Antibody mutations against a helical surface of an S100-A11-like protein

The surface covered by the antibody Fv is largely helical. The target, an S100-A11-like protein from Rivulidae, offers there a stretch rich in methionine and cysteine and another rich in acidic residues. All structures and binding effects were computed, not measured, and may be mistaken.

Target sequence: MAGCKDMTLMEMAVGSMLCVFMQHQNENGKLCSDAFKEILAEQMPSFNEACAENKDEIFKKIDVNKDGTLDFPEFCSLVCSFACANHAILEEVMKCAKEKHGKP

Starting Fv: VH: QVQLQQSGAEVKKPGESLKISCEASGYTFKRPIIGWVRQMPGKGLEWMGIIFPGDSFSRYSPPFQGQVTITADRSITTAYLEWSSLKASDTAMYYCARRNVGPDYLGLDPWGQGTLVTVSS VL: DIQMTQSPDSLAVSLGERATINCESSQTFPENPNGRNNLAWYQQKPGQPPKLLISWGSNRVSGVPDRFSGSGSGTSFTLTISSLQAEDVAVYYCQQDMKRPPTFGQGTRLEIK

Folding the sequences together gives this model.
């Protein structure tokens, strides 16, 4: 698609979050707790490895309407909260990414 | 770098239990995500399920839900595939493989060497 | 579950000629914003475990020869071997990872003519 090469890095980042969400959403377009934990392990492994908190408890705090699922805005809030709470891990992830791509 | 070593071939009778292993080595900080794939004699590849490190959190393809159990040893990075009661139809080659989901790689790499399981009277 | 159907089931190609293997998905998924497709290709040589060849529909994995290429979008994907070598005799599988579970195609057996 021609539109993909015109996107900014931030648009691509947000679009990637949507793609991950849609890949794991249920029939109602929402994420269940198991899907959320799968996403953390697959897509955010460094954060998942470092996080000592019970993921089910984190899920409950974000699930504002208590329906046992997250919508896309709640998912985005969660991802951003994880990054902010784990700034040192984010810096390490960026360092590893530069080393992998910067070497021939 | 990451290498997967599977346990040896098994010859079993229907009704017996079995637990086969997949030991990961060569990783540095993050433990690998391990998936299991079945290949029945003369057939293609079938996704069975997956285990995520740390919490022994497993997910299964629907045909395998309740038919097998995928576990891992928390003190070492060994994943297991277990049957409580084998059937002749379980005769197959079983592979473990590391699941990758990243900007450069998507898919299963590396693969273990496979464990042949033969179930016959 | 998404069904992945490969064609042909088998083919024979002369050394140095082009081999083309197709993979068709039962469902279309939204395209990724980065233009990548959640599809992988594997090679399984006789008596060996499968080996990952292509990630993200078209990205060759390190160590895979340049003669292998992947393309496609929507529901239709292709693996091409531009100049067949003797060591390319294998069964080739596609795998979708657009929707759980990540299903494989049935395989395409490639032989030297």
């Amino acid at each position: 698609m021609a539109g993909c090469k015109d996107m900014t890095l931030m648009e691509m980042a947000v679009g990637s979050m949507l793609c991950v969400f849609m890949q794991h959403q249920n029939e109602n377009g929402k994420l269940c707790s198991d899907a959320f934990k799968e996403i953390l392990a697959e897509q955010m492994p460094s954060f998942n490895e470092a996080c000592a908190e019970n993921k089910d408890e984190i899920f409950k705090k974000i699930d504002v309407n208590k329906d046992g699922t997250l919508d896309f805005p709640e998912f985005c809030s969660l991802v951003c909260s994880f990054a902010c709470a784990n700034h040192a891990i984010l810096e390490e992830v960026m360092k590893c990414a530069k080393e992998k791509h910067g070497k021939p | 770098q990451v290498q997967l070593q599977q346990s040896g071939a098994e010859v079993k009778k229907p009704g017996e239990s079995l637990k086969i292993s997949c030991e990961a080595s060569g990783y540095t900080f993050k433990r690998p995500i391990i998936g299991w794939v079945r290949q029945m004699p003369g057939k293609g590849l079938e996704w069975m399920g997956i285990i995520f490190p740390g919490d022994s959190f497993s997910r299964y393809s629907p045909p395998f839900q309740g038919q097998v159990t995928i576990t891992a040893d928390r003190s070492i990075t060994t994943a297991y595939l277990e049957w409580s009661s084998l059937k002749a139809s379980d005769t197959a080659m079983y592979y473990c493989a590391r699941r990758n989901v990243g900007p450069d790689y998507l898919g299963l790499d590396p693969w273990g060497q496979g464990t042949l399981v033969t179930v016959s009277s | 579950d998404i069904q992945m159907t490969q064609s042909p089931d088998s083919l024979a190609v002369s050394l140095g000629e082009r081999a083309t293997i197709n993979c068709e998905s039962s469902q279309t998924f939204p395209e990724n914003p980065n233009g990548r497709n959640n599809l992988a290709w594997y090679q399984q040589k006789p008596g060996q475990p499968p080996k990952l060849l292509i990630s993200w529909g078209s990205n060759r994995v390190s160590g895979v020869p340049d003669r292998f290429s992947g393309s496609g979008s929507g529901t239709s994907f292709t693996l091409t071997i531009s100049s067949l070598q003797a060591e390319d005799v294998a069964v080739y599988y596609c795998q979708q990872d657009m929707k759980r579970p990540p299903t494989f195609g049935q395989g395409t057996r490639l032989e030297i003519k």

Numbering runs sequentially along each chain, without an antibody scheme. The starting design, initially the best design so far, had no reliable pose.

(1) The first step paired heavy-chain I50E in CDR-H2 with light-chain R100Q in CDR-L3; neither original residue had assignable contacts. The variant was less likely to bind, by the model, and was dropped. It too lacked a dependable pose, leaving no structural explanation.

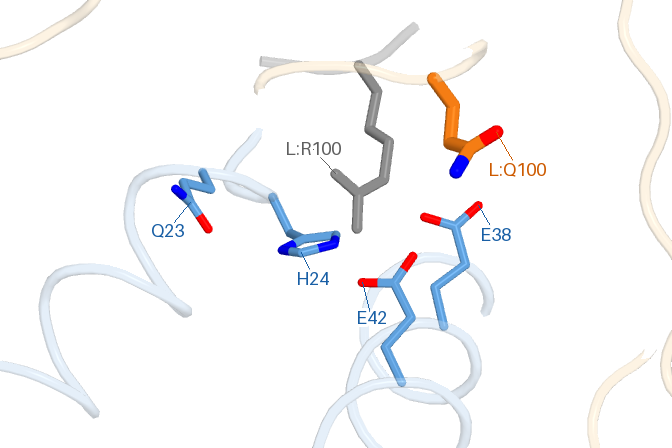
Light-chain R100Q with target Q23, H24, E38 and E42; close-ups show old side chains in gray, new ones in orange and target residues in blue. Dashes in these pictures mark polar contacts in a single prediction; a bond that most other predictions lack is treated as absent in the text.

(2) Heavy-chain I50V/F57Y/R59S altered three CDR-H2 residues whose partners were likewise unknown. The mutations were predicted to diminish binding and were discarded. No settled pose emerged to show why.

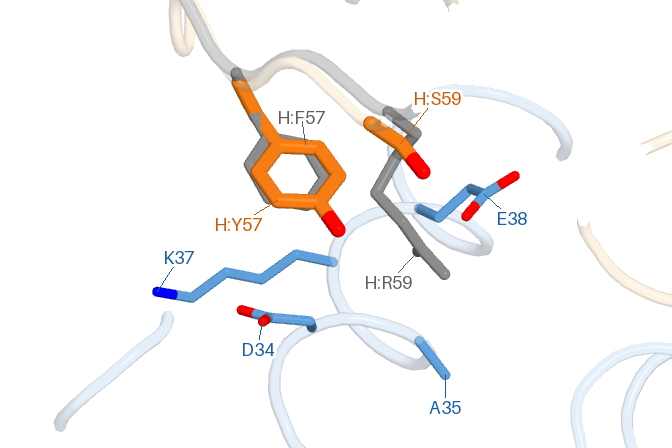
Heavy-chain F57Y/R59S with target D34, A35, K37 and E38.

(3) Heavy-chain F57W accompanied light-chain P30L in CDR-L1, again without known contacts. Expected affinity was essentially unchanged, and the starting design was retained. Contacts could nevertheless be assigned: the tryptophan lay against target K37 and E38, and the leucine against target M22.

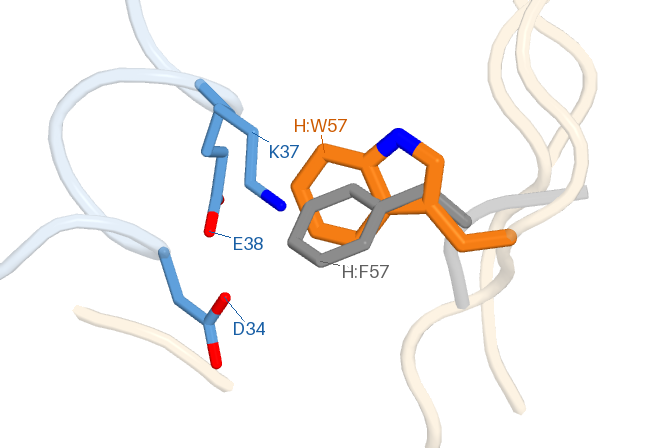
Heavy-chain F57W with target D34, K37 and E38.

(4) Light-chain P30F/K99R changed CDR-L1 and CDR-L3 of the still unplaced starting design. The modelled interface improved greatly, making this the best design so far. The phenylalanine rested on target C19 and M22, while the arginine hydrogen-bonded to that methionine's backbone. An aromatic ring suits such nonpolar, sulfur-containing side chains, although either mutation could have driven the gain.

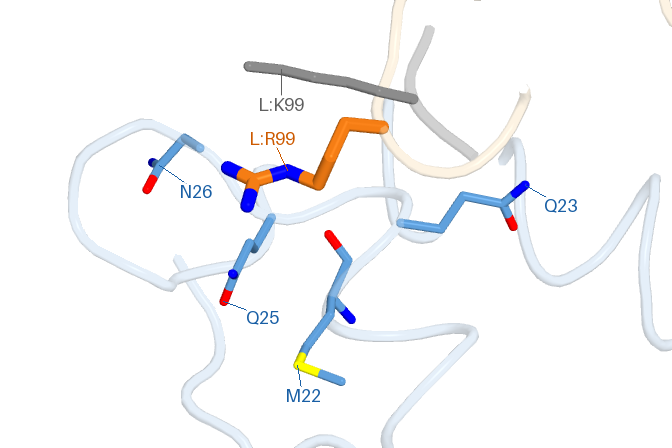
Light-chain K99R with target M22, Q23, Q25 and N26.

(5) Heavy-chain R59N was combined with light-chain P33L/D97S. The arginine had engaged target D34 and formed a salt bridge with target E38; the proline had covered target M7, M12, G15 and S16; the aspartate had made a backbone hydrogen bond to target Q23. Predicted binding fell sharply, and the variant was rejected. Its pose became uncertain, perhaps through losing both a charge pair and the proline's compact fit.

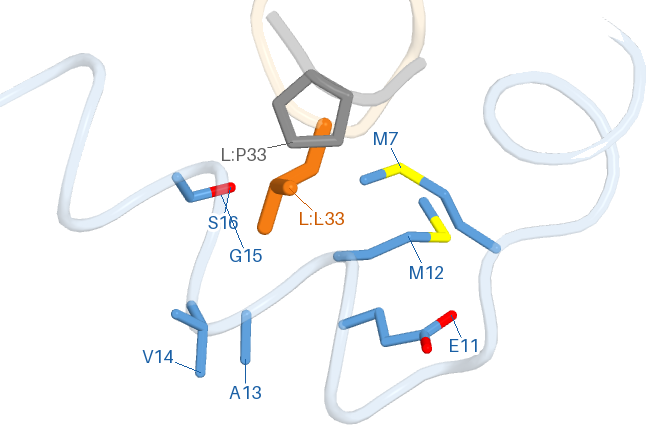
Light-chain P33L, overlaid on the earlier pose, with target M7 and E11 through S16.

(6) Heavy-chain N100Q joined light-chain E31L/N38F/N59T. Light-chain E31 and N38 had grazed target C19 and Q23, respectively; the other two had no stable partners. The set was expected to enhance affinity and was adopted. Light-chain F38 now packed against both target residues, plausibly supplying surface that asparagine lacked, while the leucine remained marginal and the other two stayed clear. Light-chain P33 gained contact with target C19 as light-chain N32 lost it, and heavy-chain R59 added packing on target E38.

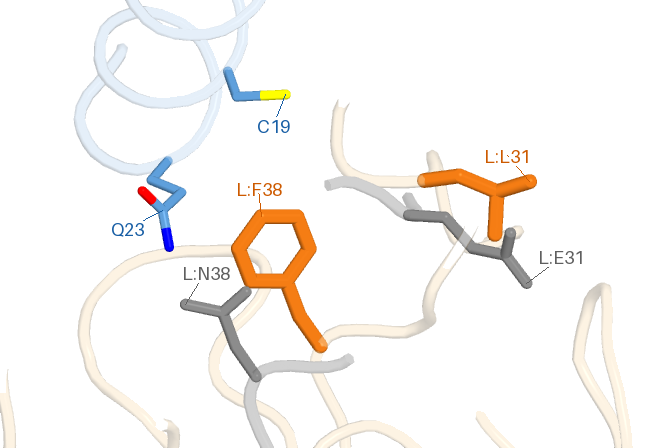
Light-chain E31L/N38F with target C19 and Q23.

(7) Heavy-chain F52E/R59V replaced a ring lying across target E38, A41 and E42, together with the arginine paired with target E38. By the model, binding became far less likely, and neither mutation was kept. No reliable pose remained. Adding negative charge and removing positive charge beside these glutamates probably created repulsion.

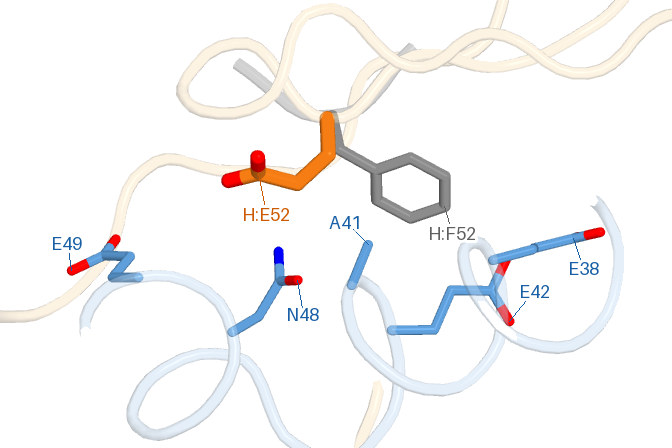
Heavy-chain F52E with target E38, A41, E42, N48 and E49.

(8) Heavy-chain F52M/R59Y revisited those contacts alongside light-chain F30D/R100Q. Light-chain F30 had covered target C19 and M22; light-chain R100 had touched target Q23 and H24 and formed salt bridges with target E38 and E42. The modelled interface deteriorated severely, and the set was abandoned. The pose was unresolved, possibly because both arginines were gone and a carboxylate occupied a nonpolar site.

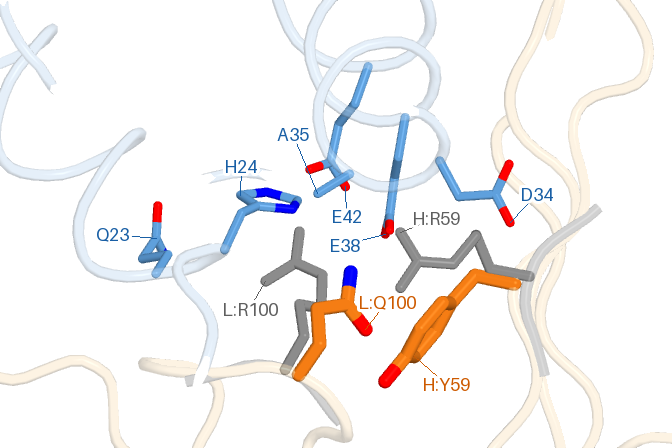
Light-chain R100Q and heavy-chain R59Y, overlaid on the earlier pose, with target Q23, H24, D34, A35, E38 and E42.

(9) Heavy-chain F57W enlarged a ring resting on target D34, K37 and E38, while light-chain F30E/R100A replaced the same nonpolar contact and salt bridges as in step 8. A large reduction in affinity was predicted, ruling the variant out. It had no trustworthy pose. Because the tryptophan had appeared without net cost in step 3, the light-chain mutations were the likelier causes.

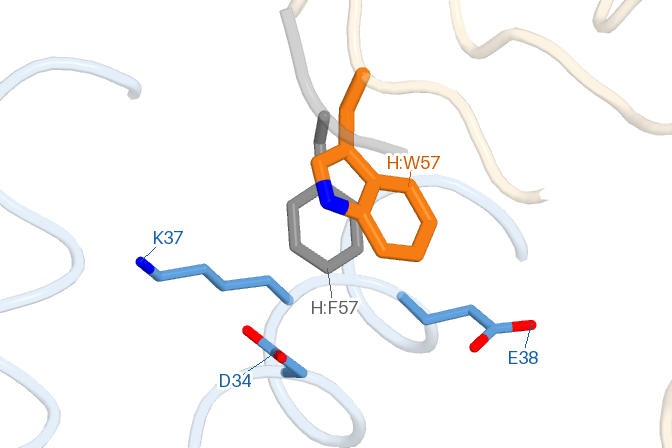
Heavy-chain F57W with target D34, K37 and E38.

(10) Light-chain F30L/F38N/G57A/R99K changed both rings on target C19, a CDR-L2 glycine without steady contacts, and the arginine bonded to target M22. These mutations were predicted to diminish binding strongly and were not retained. Leucine reached only target M22, asparagine and lysine merely brushed target Q23, and heavy-chain R59 lost packing on target E38. Reduced coverage of the cysteine and the missing hydrogen bond probably contributed.

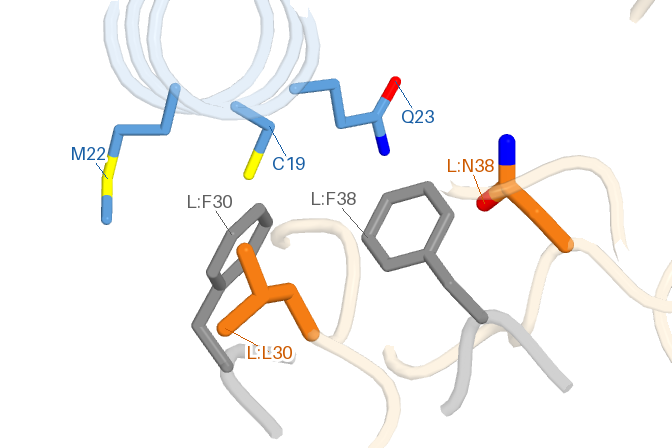
Light-chain F30L/F38N with target C19, M22 and Q23.

(11) Heavy-chain R31S/R59L and light-chain R99Y/R100G removed four arginines. The first, in CDR-H1, had no consistent partner; the others supplied hydrogen bonds and salt bridges to target E38 and E42. The variant was much less likely to bind, by the model, and was set aside. It could not be placed reliably, consistent with an acidic surface needing positive partners.

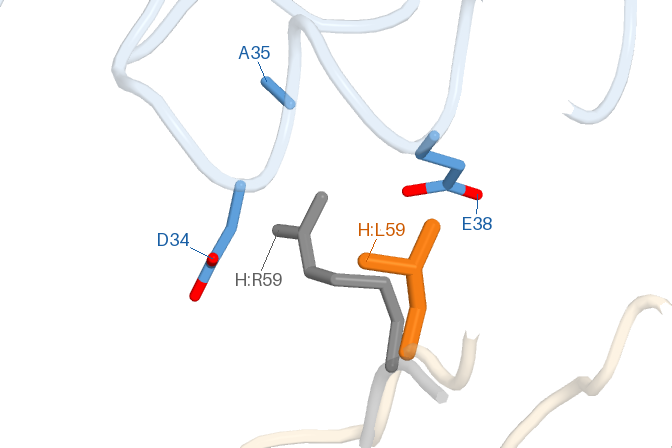
Heavy-chain R59L, overlaid on the earlier pose, with target D34, A35 and E38.

(12) Light-chain F30I/L31F/G35K altered the ring on target C19 and M22 and two residues skimming target C19 and C4, respectively. Expected affinity dropped steeply, so the best design so far stood. The new phenylalanine met target G15 and L18, the lysine met target C4, and light-chain F29 reached target M22 and Q23. Isoleucine held no stable contact, suggesting that these additions could not replace the original ring.

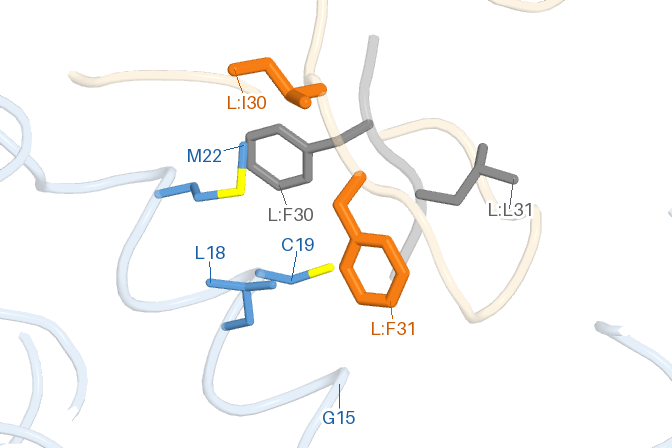
Light-chain F30I/L31F with target G15, L18, C19 and M22, the old binder overlaid on the new pose.

(13) In heavy-chain T28S/F57L/Y105G/L106W, only the phenylalanine had made steady contacts, with target D34, K37 and E38. The modelled interface deteriorated markedly, and the variant was discarded. Leucine missed target D34, tryptophan brushed target Q23, and heavy-chain D55 gained a salt bridge to target K55. These modest shifts did not readily explain the loss; altered CDR-H3 shape may have mattered.

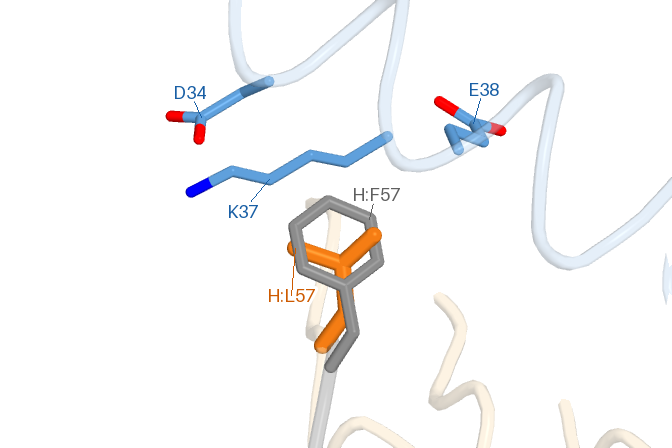
Heavy-chain F57L with target D34, K37 and E38.

(14) Heavy-chain P32L came with light-chain N34M/P102I. Neither proline had a steady target contact, and the asparagine had lightly touched target C4 and M12. The combination was predicted to boost binding and was carried forward. Methionine packed against target M12, a suitable nonpolar pairing. The other replacements stayed clear, but heavy-chain R31 gained a hydrogen bond to target S46 and packing on target E49, perhaps because its neighbouring proline was gone.

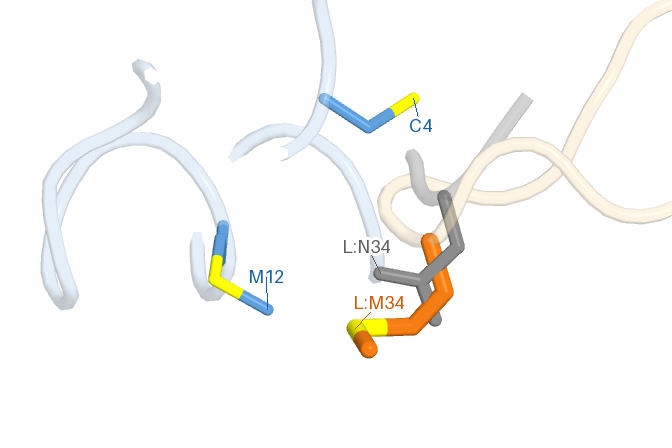
Light-chain N34M with target C4 and M12.

(15) Heavy-chain F57Y/R59Y changed the residues covering target D34, K37 and E38, while light-chain G35L replaced a glycine grazing target C4. The set was expected to reduce affinity substantially and was rejected. Heavy-chain Y57 touched only target K37; heavy-chain Y59 preserved packing but not the salt bridge, a plausible cost. Heavy-chain R31 and R99 also lost packing. New contacts from light-chain L35 and heavy-chain I50 and D55 apparently did not compensate.

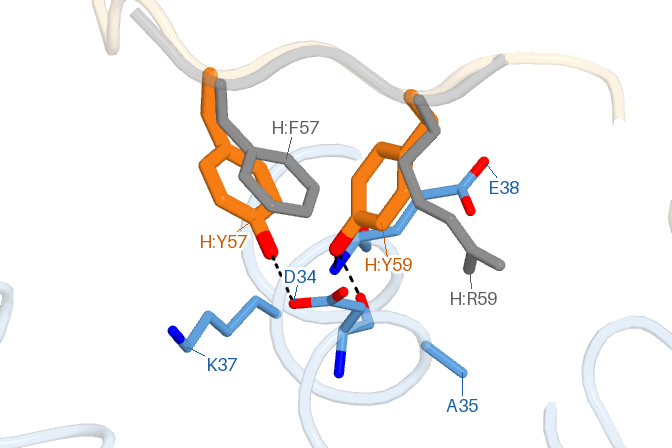
Heavy-chain F57Y/R59Y with target D34, A35, K37 and E38.

(16) Light-chain F30T/M34F/D97W/M98Y replaced the ring on target C19 and M22, the methionine on target M12, and two CDR-L3 residues touching target Q23. The modelled interface deteriorated, and the mutations were dropped. The three new aromatics preserved their predecessors' contacts, including the backbone hydrogen bond. Threonine lacked stable contact, the likeliest cause, although heavy-chain R99 also lost packing on target E42.

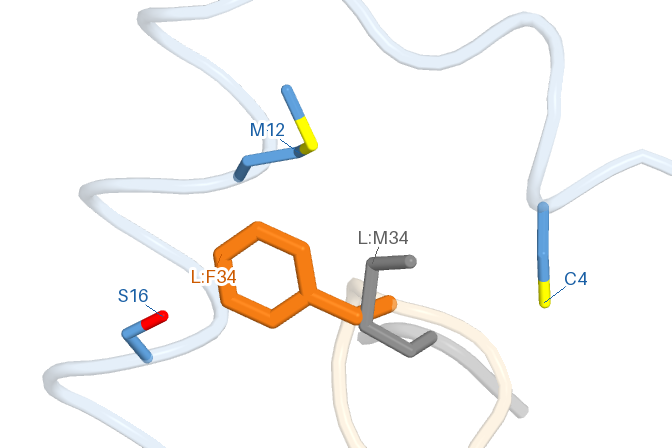
Light-chain M34F with target C4, M12 and S16.

The best design overall came from step 14 and carried heavy-chain P32L/N100Q and light-chain P30F/E31L/N34M/N38F/N59T/K99R/P102I. By the model, it was far more likely to bind than the start, with a moderately confident interface.

Final Fv: VH: QVQLQQSGAEVKKPGESLKISCEASGYTFKRLIIGWVRQMPGKGLEWMGIIFPGDSFSRYSPPFQGQVTITADRSITTAYLEWSSLKASDTAMYYCARRQVGPDYLGLDPWGQGTLVTVSS VL: DIQMTQSPDSLAVSLGERATINCESSQTFFLNPMGRNFLAWYQQKPGQPPKLLISWGSTRVSGVPDRFSGSGSGTSFTLTISSLQAEDVAVYYCQQDMRRPITFGQGTRLEIK

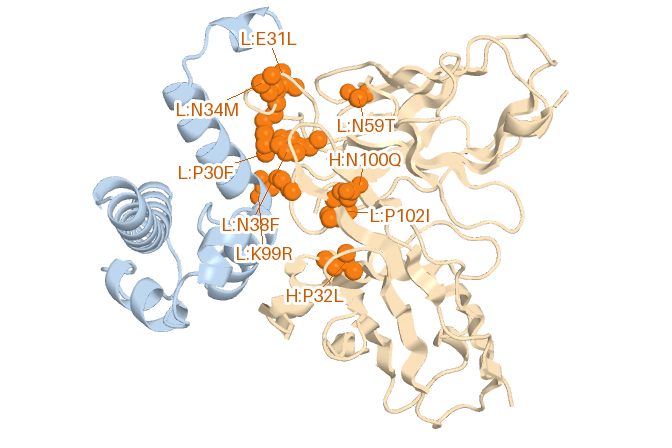
The final complex, with the target pale blue, the binder pale orange and side chains differing from the start as orange spheres.

The predictions favored nonpolar coverage of the target's sulfur-rich stretch: light-chain F30 and F38 on target C19, M22 and Q23, with light-chain P33 and M34 around target M12. On the acidic stretch they favored arginines, with heavy-chain R59 and R99 and light-chain R100 pairing with target E38 or E42, and heavy-chain R31 with target E49. Heavy-chain F52 and F57 supplied aromatic packing alongside them. The hydrogen bond from light-chain position 97 to target Q23 used the backbone and survived a much larger side chain.

The predictions disfavored smaller or acidic replacements for light-chain F30, negative charge at heavy-chain position 52, and loss of heavy-chain R59 or light-chain R100. Because every step combined mutations, these preferences remained inferences rather than isolated effects.